# An antibody Fv against a thioredoxin-like fold

A tyrosine set between two cysteines, with a proline beside it, marked the site on this target, a thioredoxin-like fold domain-containing protein from Hyphomicrobiales.

Target sequence: MCAALLLAGAIGSARAAELLYVHDTGCPYCRAFDEQVRPAYGKTPEGRRAPLRQVEFRSTDLAAFALKRPVRYTPTFILVEGGTEIGRIEGFPGDEFFWSRLGQLLESVP

Starting Fv: VH: EVQLQQSGAEVVRSGASVKLSCTASGFTISDFYMHWVKQRPEKGLEWIGWILGGDTTYYVPKFQGKATMTADTSSNTAYLQLSSLTSEDTAVYYCNADRHTSSSWISYWGQGTLVTVSA VL: DIVMTQSQKFMSTSVGDRVSITCKASQNIENWLAWYQQKPGQSPKLMIYSASKRYTGVPDRFTGSGSGTDFTLTISNMQSEDLADYFCQQLYNPPLTFGAGTKLELK

Predicted structure:
């Protein structure tokens, strides 16, 4: 008699890293990101390491994360690991600034 | 009452530096994009760039090295420093705070500061 | 950089006229355009945002229209207090460039 006990423990889904994209409709800087970066983001090495998750400004979804400080601007990009903020990019002045800052933040994630 | 109060007019010598201030009341500057805009007669409005909080800046390339934007959140004040002044720097300089939401656009302007560069 | 062109530097007008000021973008900027009014000795005042939305306190005789590359600010029933410089600004991509301005003058 072989009884295999399968315990489906709900270990919280710890994702390696995520990039939270705090967005607001009507924000021109969010529109700029959505045009310049977002369409190709998931196809980049950075995007595969830290998949993009859009969160609306003032959304209760942000309460699920341990942030270092409140979000004050849109767009704000928050690199999280296991739900904890590693660092952030505030504002979007252009794609070169974004990629440089994201690269710097990803260096701190094993 | 919402207000952006800029520092007074400056007369400065060519080659010197000047630091202009822009103090907010009725709102917190760290919640806004703080812009600086240069205006010369017959040249119109030139966007210098913006600062977020105390440390994230963007400058139009022609102003890199000329302009330095900083902020002091404890005094709710943004600053614009202009270095190596020439006659081309004689202008009115405005600070502008903006914030865009799904339902509105908030835009506050300072009264402007005249900088006159003398030989 | 996105170039904003206001082809008329000056426009002569009279009280009661309908005035149309144009602004052309060097590329598609959708509706990310603002119009400003500036009177002598004053800071710019936001009049229209998102190409067509009036800012708080702006009289309804001011109407913004257009999208893409061609934009118009229309003042119906022009008043003496409307004599000013008018600038467009794009907020599509930094640098957030302005048009050179159009000055309304009395005939």
């Amino acid at each position: 008699m072989c009884a295999a006990l399968l315990l489906a423990g709900a270990i919280g889904s710890a994702r390696a890293a995520e990039l939270l994209y705090v967005h607001d409709t009507g924000c021109p800087y969010c529109r700029a990101f959505d045009e310049q970066v977002r369409p190709a983001y998931g196809k980049t090495p950075e995007g595969r390491r830290a998949p993009l998750r859009q969160v609306e400004f003032r959304s209760t979804d942000l309460a699920a994360f341990a942030l270092k400080r409140p979000v004050r601007y849109t767009p704000t990009f928050i690199l999280v690991e296991g739900g904890t903020e590693i660092g952030r990019i505030e504002g979007f002045p252009g794609d070169e600034f974004f990629w440089s800052r994201l690269g710097q933040l990803l260096e701190s994630v094993p | 009452e919402v207000q952006l109060q800029q520092s007074g007019a400056e007369v400065v010598r060519s080659g010197a530096s000047v630091k202009l201030s822009c103090t907010a009341s009725g709102f917190t500057i760290s919640d806004f994009y703080m812009h600086w805009v240069k205006q010369r007669p017959e040249k119109g409005l030139e966007w210098i760039g913006w600062i977020l909080g105390g440390d994230t800046t963007y400058y139009v390339p022609k102003f890199q090295g000329k302009a330095t934007m900083t902020a002091d959140t404890s005094s709710n004040t943004a600053y614009l420093q202009l270095s190596s002044l020439t006659s081309e720097d004689t202008a009115v300089y405005y600070c502008n705070a903006d914030r865009h939401t799904s339902s509105s656009w908030i835009s506050y302007w300072g009264q402007g500061t005249l900088v006159t560069v003398s030989a | 950089d996105i170039v904003m062109t206001q082809s008329q530097k000056f426009m002569s007008t009279s009280v009661g006229d309908r005035v149309s000021i144009t602004c052309k973008a060097s590329q598609n900027i959708e509706n990310w355009l603002a119009w400003y009014q500036q009177k002598p000795g004053q800071s710019p005042k936001l009049m229209i945002y998102s190409a067509s939305k009036r800012y708080t306190g702006v009289p309804d005789r001011f109407t913004g229209s257009g999208s893409g590359t061609d934009f118009t600010l229309t003042i119906s029933n022009m008043q003496s207090e409307d004599l000013a410089d008018y600038f467009c600004q794009q907020l599509y991509n930094p640098p957030l460039t302005f048009g050179a301005g159009t000055k309304l003058e009395l005939k």

All effects on binding described here were judged from computed structures, and neither the structures nor the outcomes were measured. Numbering is sequential along each chain, and antibody residues carry the label VH or VL.

In the starting model, VL met the target around P28, Y29 and R31. VH reached the target loops bearing D24 and Y73, and both chains touched target P93. Each candidate was compared with its parent, the best design up to that point.

## The VL side of the interface

The first candidate carried VL P94→T in CDR-L3, where the proline rested against target P93. Predicted binding improved, and the edit was carried forward. The threonine kept that contact and added a hydrogen bond to the backbone of target P93, suggesting that its hydroxyl had found a useful partner.

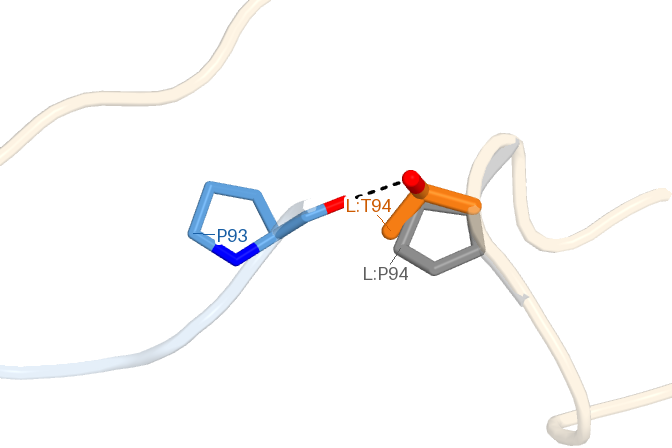
VL P94→T beside target P93, with the old side chain in gray, the new one in orange and the target in blue. Only one of the repeated predictions is pictured each time, with dashes for its possible hydrogen bonds; some don't hold up in repeat predictions, and the text doesn't count them.

VL W32→Y changed a CDR-L1 tryptophan that lay across target G26, C27, P28 and R31. By the model, this candidate was less likely to bind, so the parent stayed. Tyrosine still reached target P28 and R31 but lost its packing against G26 and C27. The smaller ring probably covered too little of this patch.

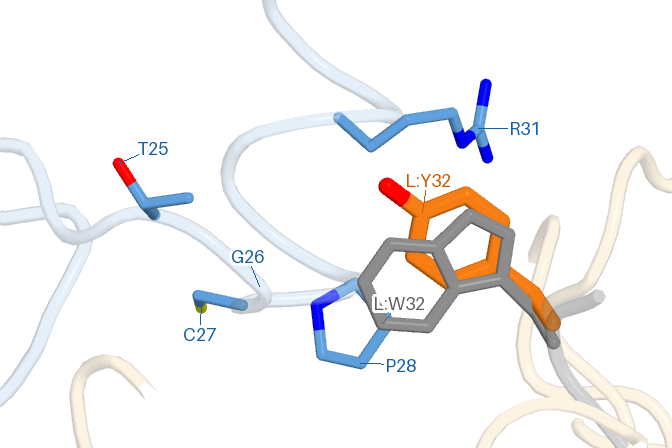
VL W32→Y with target T25, G26, C27, P28 and R31.

Next came VL Y92→E in CDR-L3. The tyrosine leaned on target R31 and E35, hydrogen-bonding to E35 and, through its own backbone, to R31. Predicted binding fell sharply, and the edit was dropped. The model could not place this candidate with confidence, so its contacts were unknown. Losing the ring and bringing a negative charge near target E35 were both plausible causes.

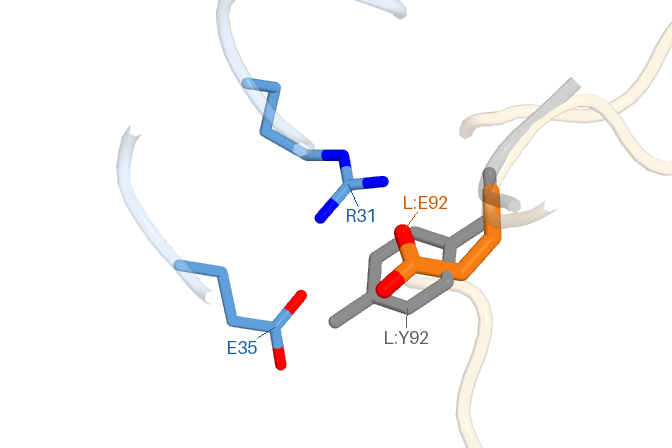
VL Y92→E laid onto the parent's pose, with target R31 and E35.

The neighboring asparagine, which hydrogen-bonded to target R31 and Q36, was replaced in VL N93→H. This edit was expected to reduce affinity and was not kept. Histidine bonded to target E35 and Q36 instead, while VH T56 lost its contact with target F97. The bond to target R31 may have been worth more than its replacement.

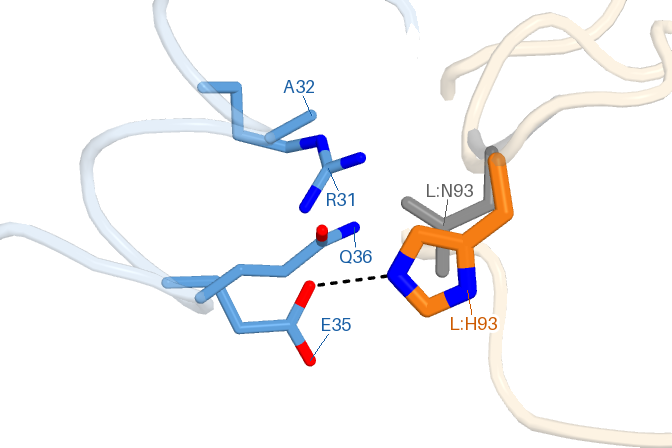
VL N93→H with target R31, A32, E35 and Q36.

## CDR-H1 and CDR-H3

VH F32→Y added a hydroxyl to a CDR-H1 ring that only grazed target Y73. Predicted binding was essentially unchanged, and the parent was retained. The tyrosine made the same marginal contact, so the hydroxyl apparently found little to do.

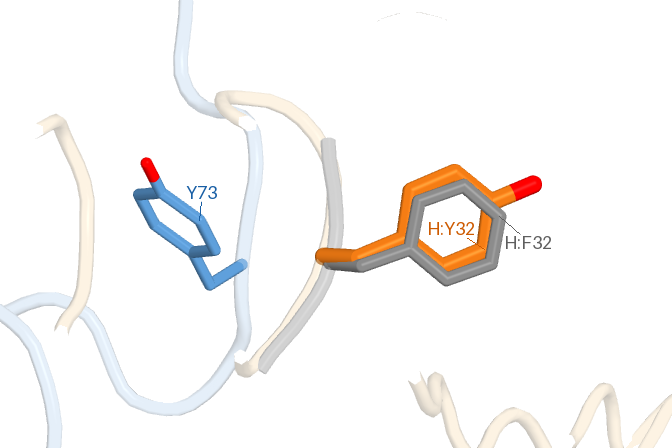
VH F32→Y near target Y73.

In CDR-H3, VH S104→D replaced a serine that had no lasting contact with the target. The model rated this candidate more likely to bind, and it became the parent. The aspartate had no lasting contact either, so contacts did not explain the gain. An effect on loop shape or overall charge was possible.

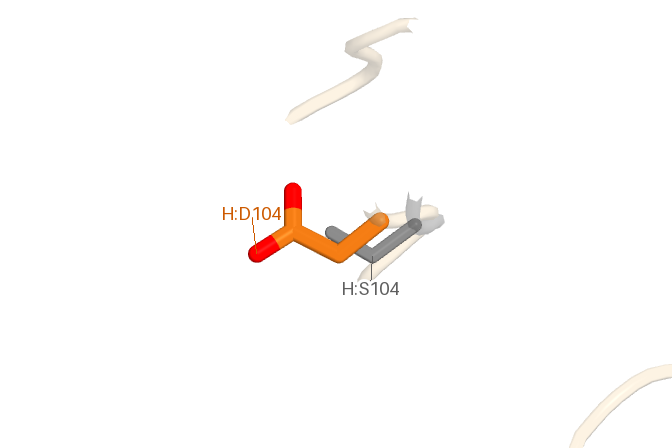
VH S104→D, with no target residue close enough to be drawn.

VH S102→W put a bulky ring in place of a serine that hydrogen-bonded to target D24 through both backbone and side chain. The result was a large loss in predicted binding, and the serine stayed. Tryptophan preserved only the backbone bond. Elsewhere, VH W50 gained contact with target F92 and VL L96 lost its packing against target Y29. Losing the hydroxyl probably hurt, and the added bulk may have shifted the Fv.

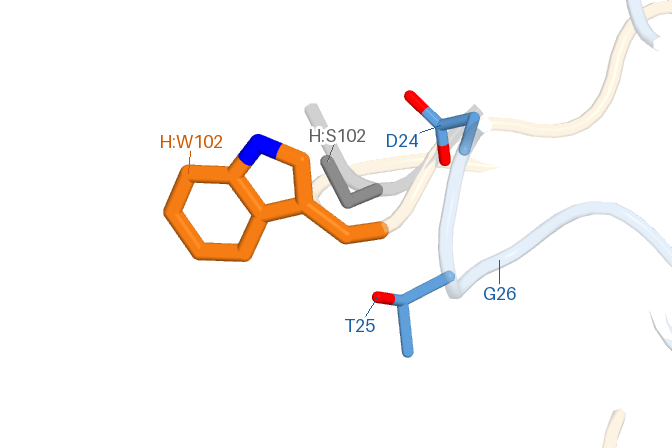
VH S102→W with target D24, T25 and G26.

One position earlier, VH T101→I altered a threonine that sat against target F57. This candidate was far less likely to bind, by the model, and was set aside. Isoleucine gave up that contact and merely brushed target D24 and R58. A larger, wholly nonpolar side chain may have been a poor match for these charged neighbors.

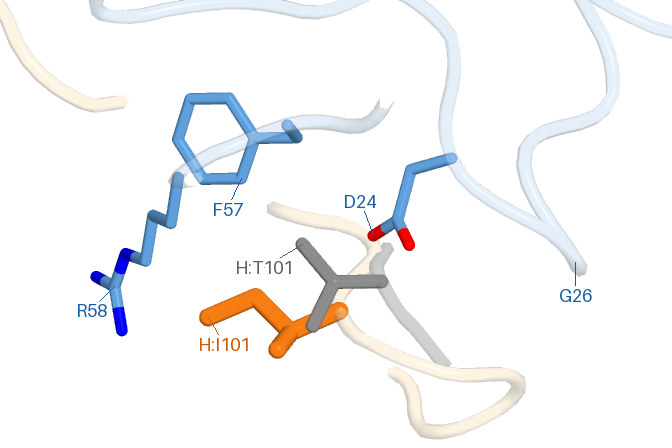
VH T101→I with target D24, G26, F57 and R58.

## Around target Y29 and P93, and behind the contact surface

VL T94→V exchanged a hydroxyl for a methyl group, at the threonine that touched target P93 and bonded to its backbone. Predicted binding was greatly reduced, so threonine remained. Valine lay against target Y29 instead, while VL N93 lost its bond to target R31 and VL L96 its packing against Y29. Since threonine outperformed both proline and the similarly shaped valine, its hydroxyl probably helped to position the loop in this parent.

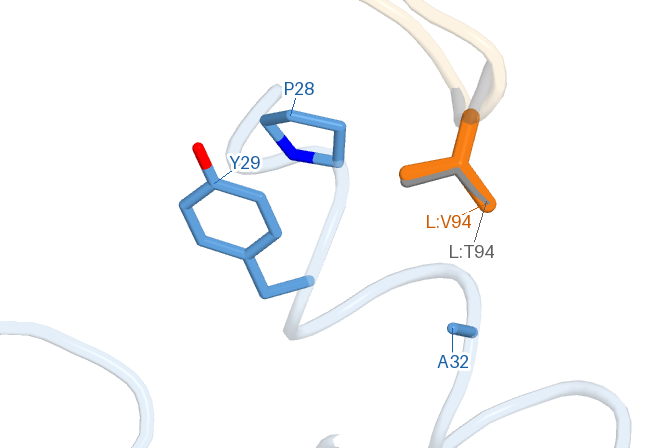
VL T94→V, with the parent laid onto the new pose, near target P28, Y29 and A32.

In CDR-H2, VH D55→G removed a side chain that made no consistent contact with the target. The edit was expected to enhance affinity and joined the parent. Glycine did not engage the target itself, but its neighbors did more: VH W50 gained a hydrogen bond to target Y29 and contact with F92, and VH T56 bonded to the backbone of target E90. A more flexible loop may have settled closer.

The same edit cost VL L91 its packing against target P28, VL L96 its packing against target Y29, and VL T94 its bond to target P93. That bond therefore appeared dispensable in the new arrangement.

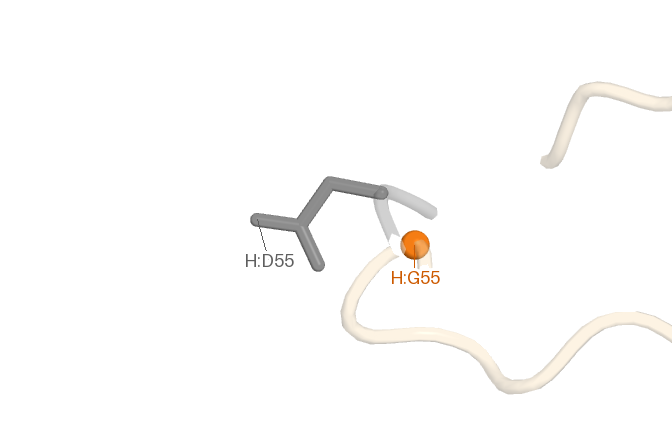
VH D55→G, with no target residue near enough to be shown.

VH D98→G made the same substitution at the base of CDR-H3, where the aspartate also lacked a stable target contact. Predicted binding was reduced, and the parent stood. Glycine made no stable contact of its own, although VH Y33, W47 and W50 gained contacts with target Y73, Y29 and G91, respectively. Meanwhile, VH W50 lost its bond to target Y29, VH T56 left target F97, and VH Y58 left target P93. The aspartate may have supported the binding surface from behind.

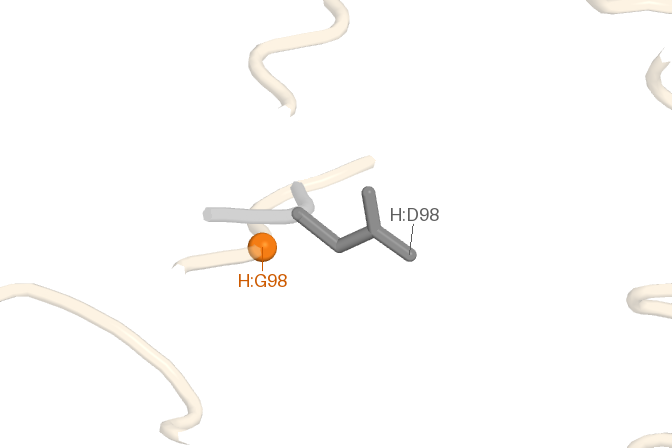
VH D98→G, with no target residue within drawing range.

VL L96→R placed a long, charged side chain where leucine now only skimmed target Y29. The model judged binding less likely, and the edit was discarded. Arginine did form a hydrogen bond to target Y29, but this perhaps failed to repay the cost of fitting its bulk and charge near the junction of VH and VL.

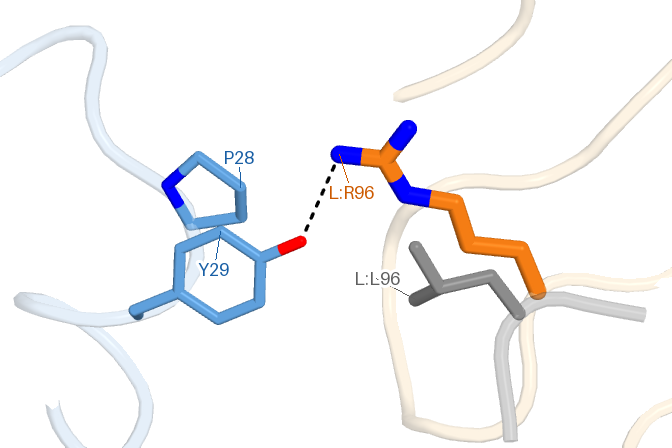
VL L96→R with target P28 and Y29.

The CDR-H2 tyrosine replaced in VH Y58→K rested on target P93. Predicted binding stayed about level, and the parent kept its tyrosine. Lysine maintained the contact and added a hydrogen bond to the backbone of target P93. Its hydrocarbon stem and the new bond together seemed to be worth about as much as the ring.

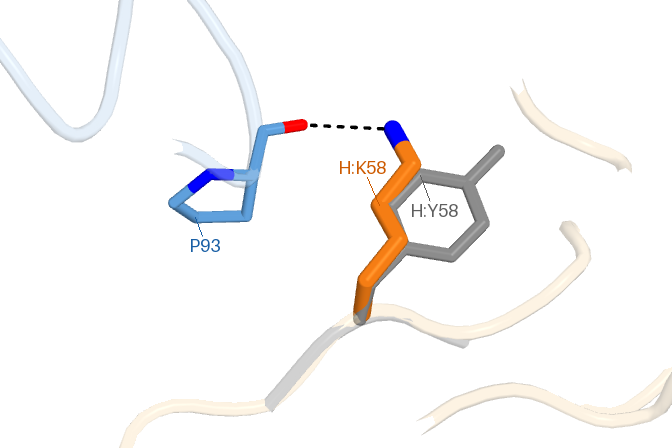
VH Y58→K beside target P93.

## Across the site, from target Y73 to D24

VH S30→P changed a CDR-H1 serine whose backbone hydrogen-bonded to target Y73. Lower affinity was predicted, so the edit was left behind. The bond survived, and the contacts offered no explanation. Proline's restricted backbone may have strained the loop.

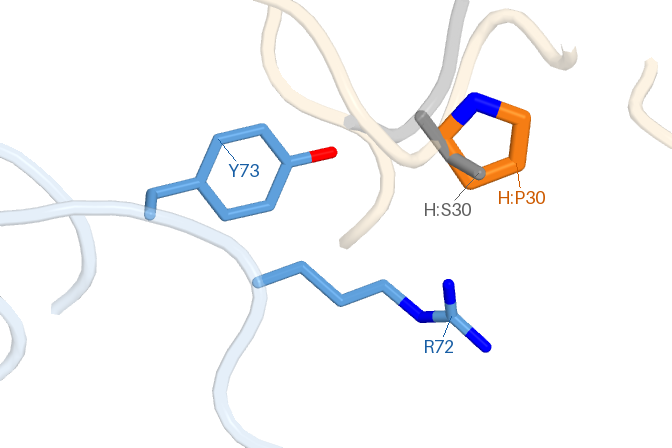
VH S30→P with target R72 and Y73.

VL L96→N returned to the leucine at the fringe of target Y29. There was no appreciable change in predicted binding, and leucine was retained. Asparagine touched target Y29 just as lightly. Polarity alone thus seemed acceptable here, which pointed to size or charge as the trouble with arginine.

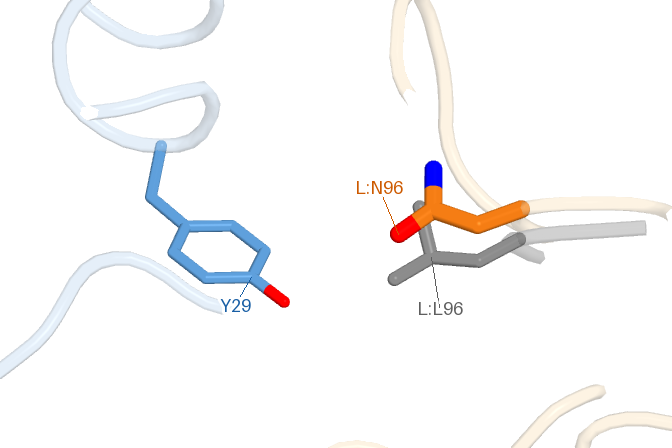
VL L96→N near target Y29.

VL Y92→A removed a ring that, in this parent, lay along target R31 while the backbone bonded to the same residue. The candidate was less likely to bind, by the model, and went no further. Alanine kept the backbone bond but lost the packing, and a new salt bridge from VL E30 to target R31 did not make up the difference. Together with the glutamate result, this suggested that the ring itself mattered.

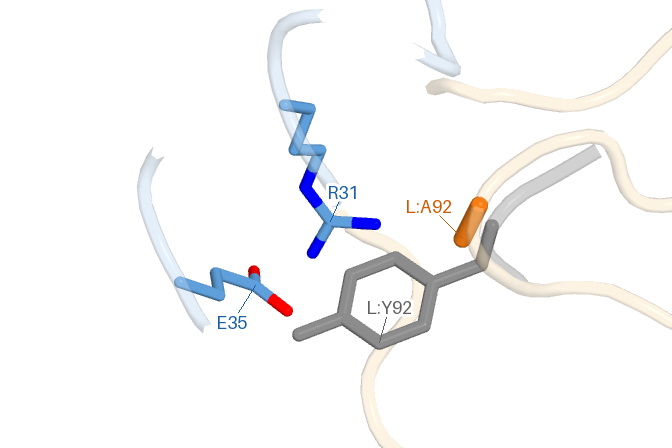
VL Y92→A with target R31 and E35.

VH T101→S trimmed a methyl group from the threonine, which by now made only glancing contact with target D24 and G26. The edit was expected to reduce affinity and was not adopted. Serine made the same faint contacts, leaving the loss unexplained. With isoleucine also disfavored, the loop may have needed both threonine's branching and its hydroxyl.

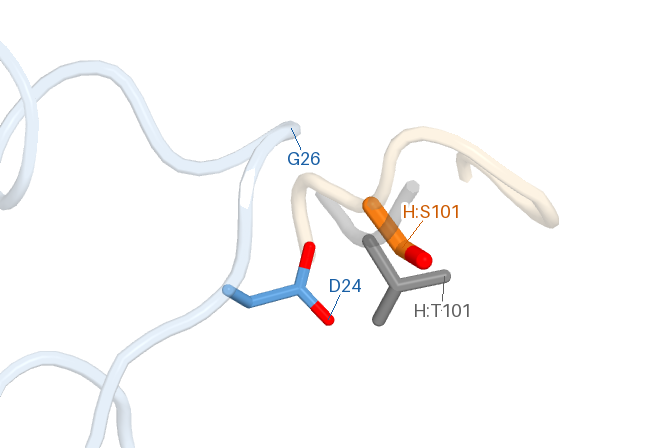
VH T101→S with target D24 and G26.

## The whole interface

The best design combined VL P94→T + VH S104→D + VH D55→G. Its interface was modelled with confidence, and its predicted binding was greatly improved over the start.

Final Fv: VH: EVQLQQSGAEVVRSGASVKLSCTASGFTISDFYMHWVKQRPEKGLEWIGWILGGGTTYYVPKFQGKATMTADTSSNTAYLQLSSLTSEDTAVYYCNADRHTSSDWISYWGQGTLVTVSA VL: DIVMTQSQKFMSTSVGDRVSITCKASQNIENWLAWYQQKPGQSPKLMIYSASKRYTGVPDRFTGSGSGTDFTLTISNMQSEDLADYFCQQLYNTPLTFGAGTKLELK

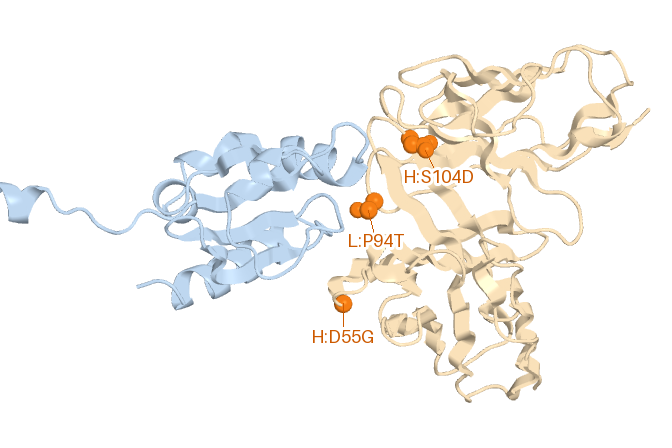
The final complex, with the target in pale blue, the Fv in pale orange and the side chains that differ from the start as orange spheres.

The predictions favored broad aromatic cover of the target from G26 to R31, supplied by VL W32 and Y92, with VL N93 hydrogen-bonding to target R31. Near target D24 they favored small hydroxyl-bearing residues, specifically VH T101 and S102. The final model also had VH Y33 and W50 around target Y29, VH L52 against target Y73, VH H100 against target P28, and a salt bridge from VH D31 to target R72, though no edit tested those positions.

At the margins, the predictions favored threonine at VL 94, glycine at VH 55 and aspartate at VH 98 and 104, and they tolerated the alternatives tried at VH 32 and 58. They argued against shrinking the VL aromatics, placing an acid at VL 92, adding bulk at VH 101 or 102, and introducing arginine at VL 96 or proline at VH 30. A new hydrogen bond did not by itself ensure better predicted binding.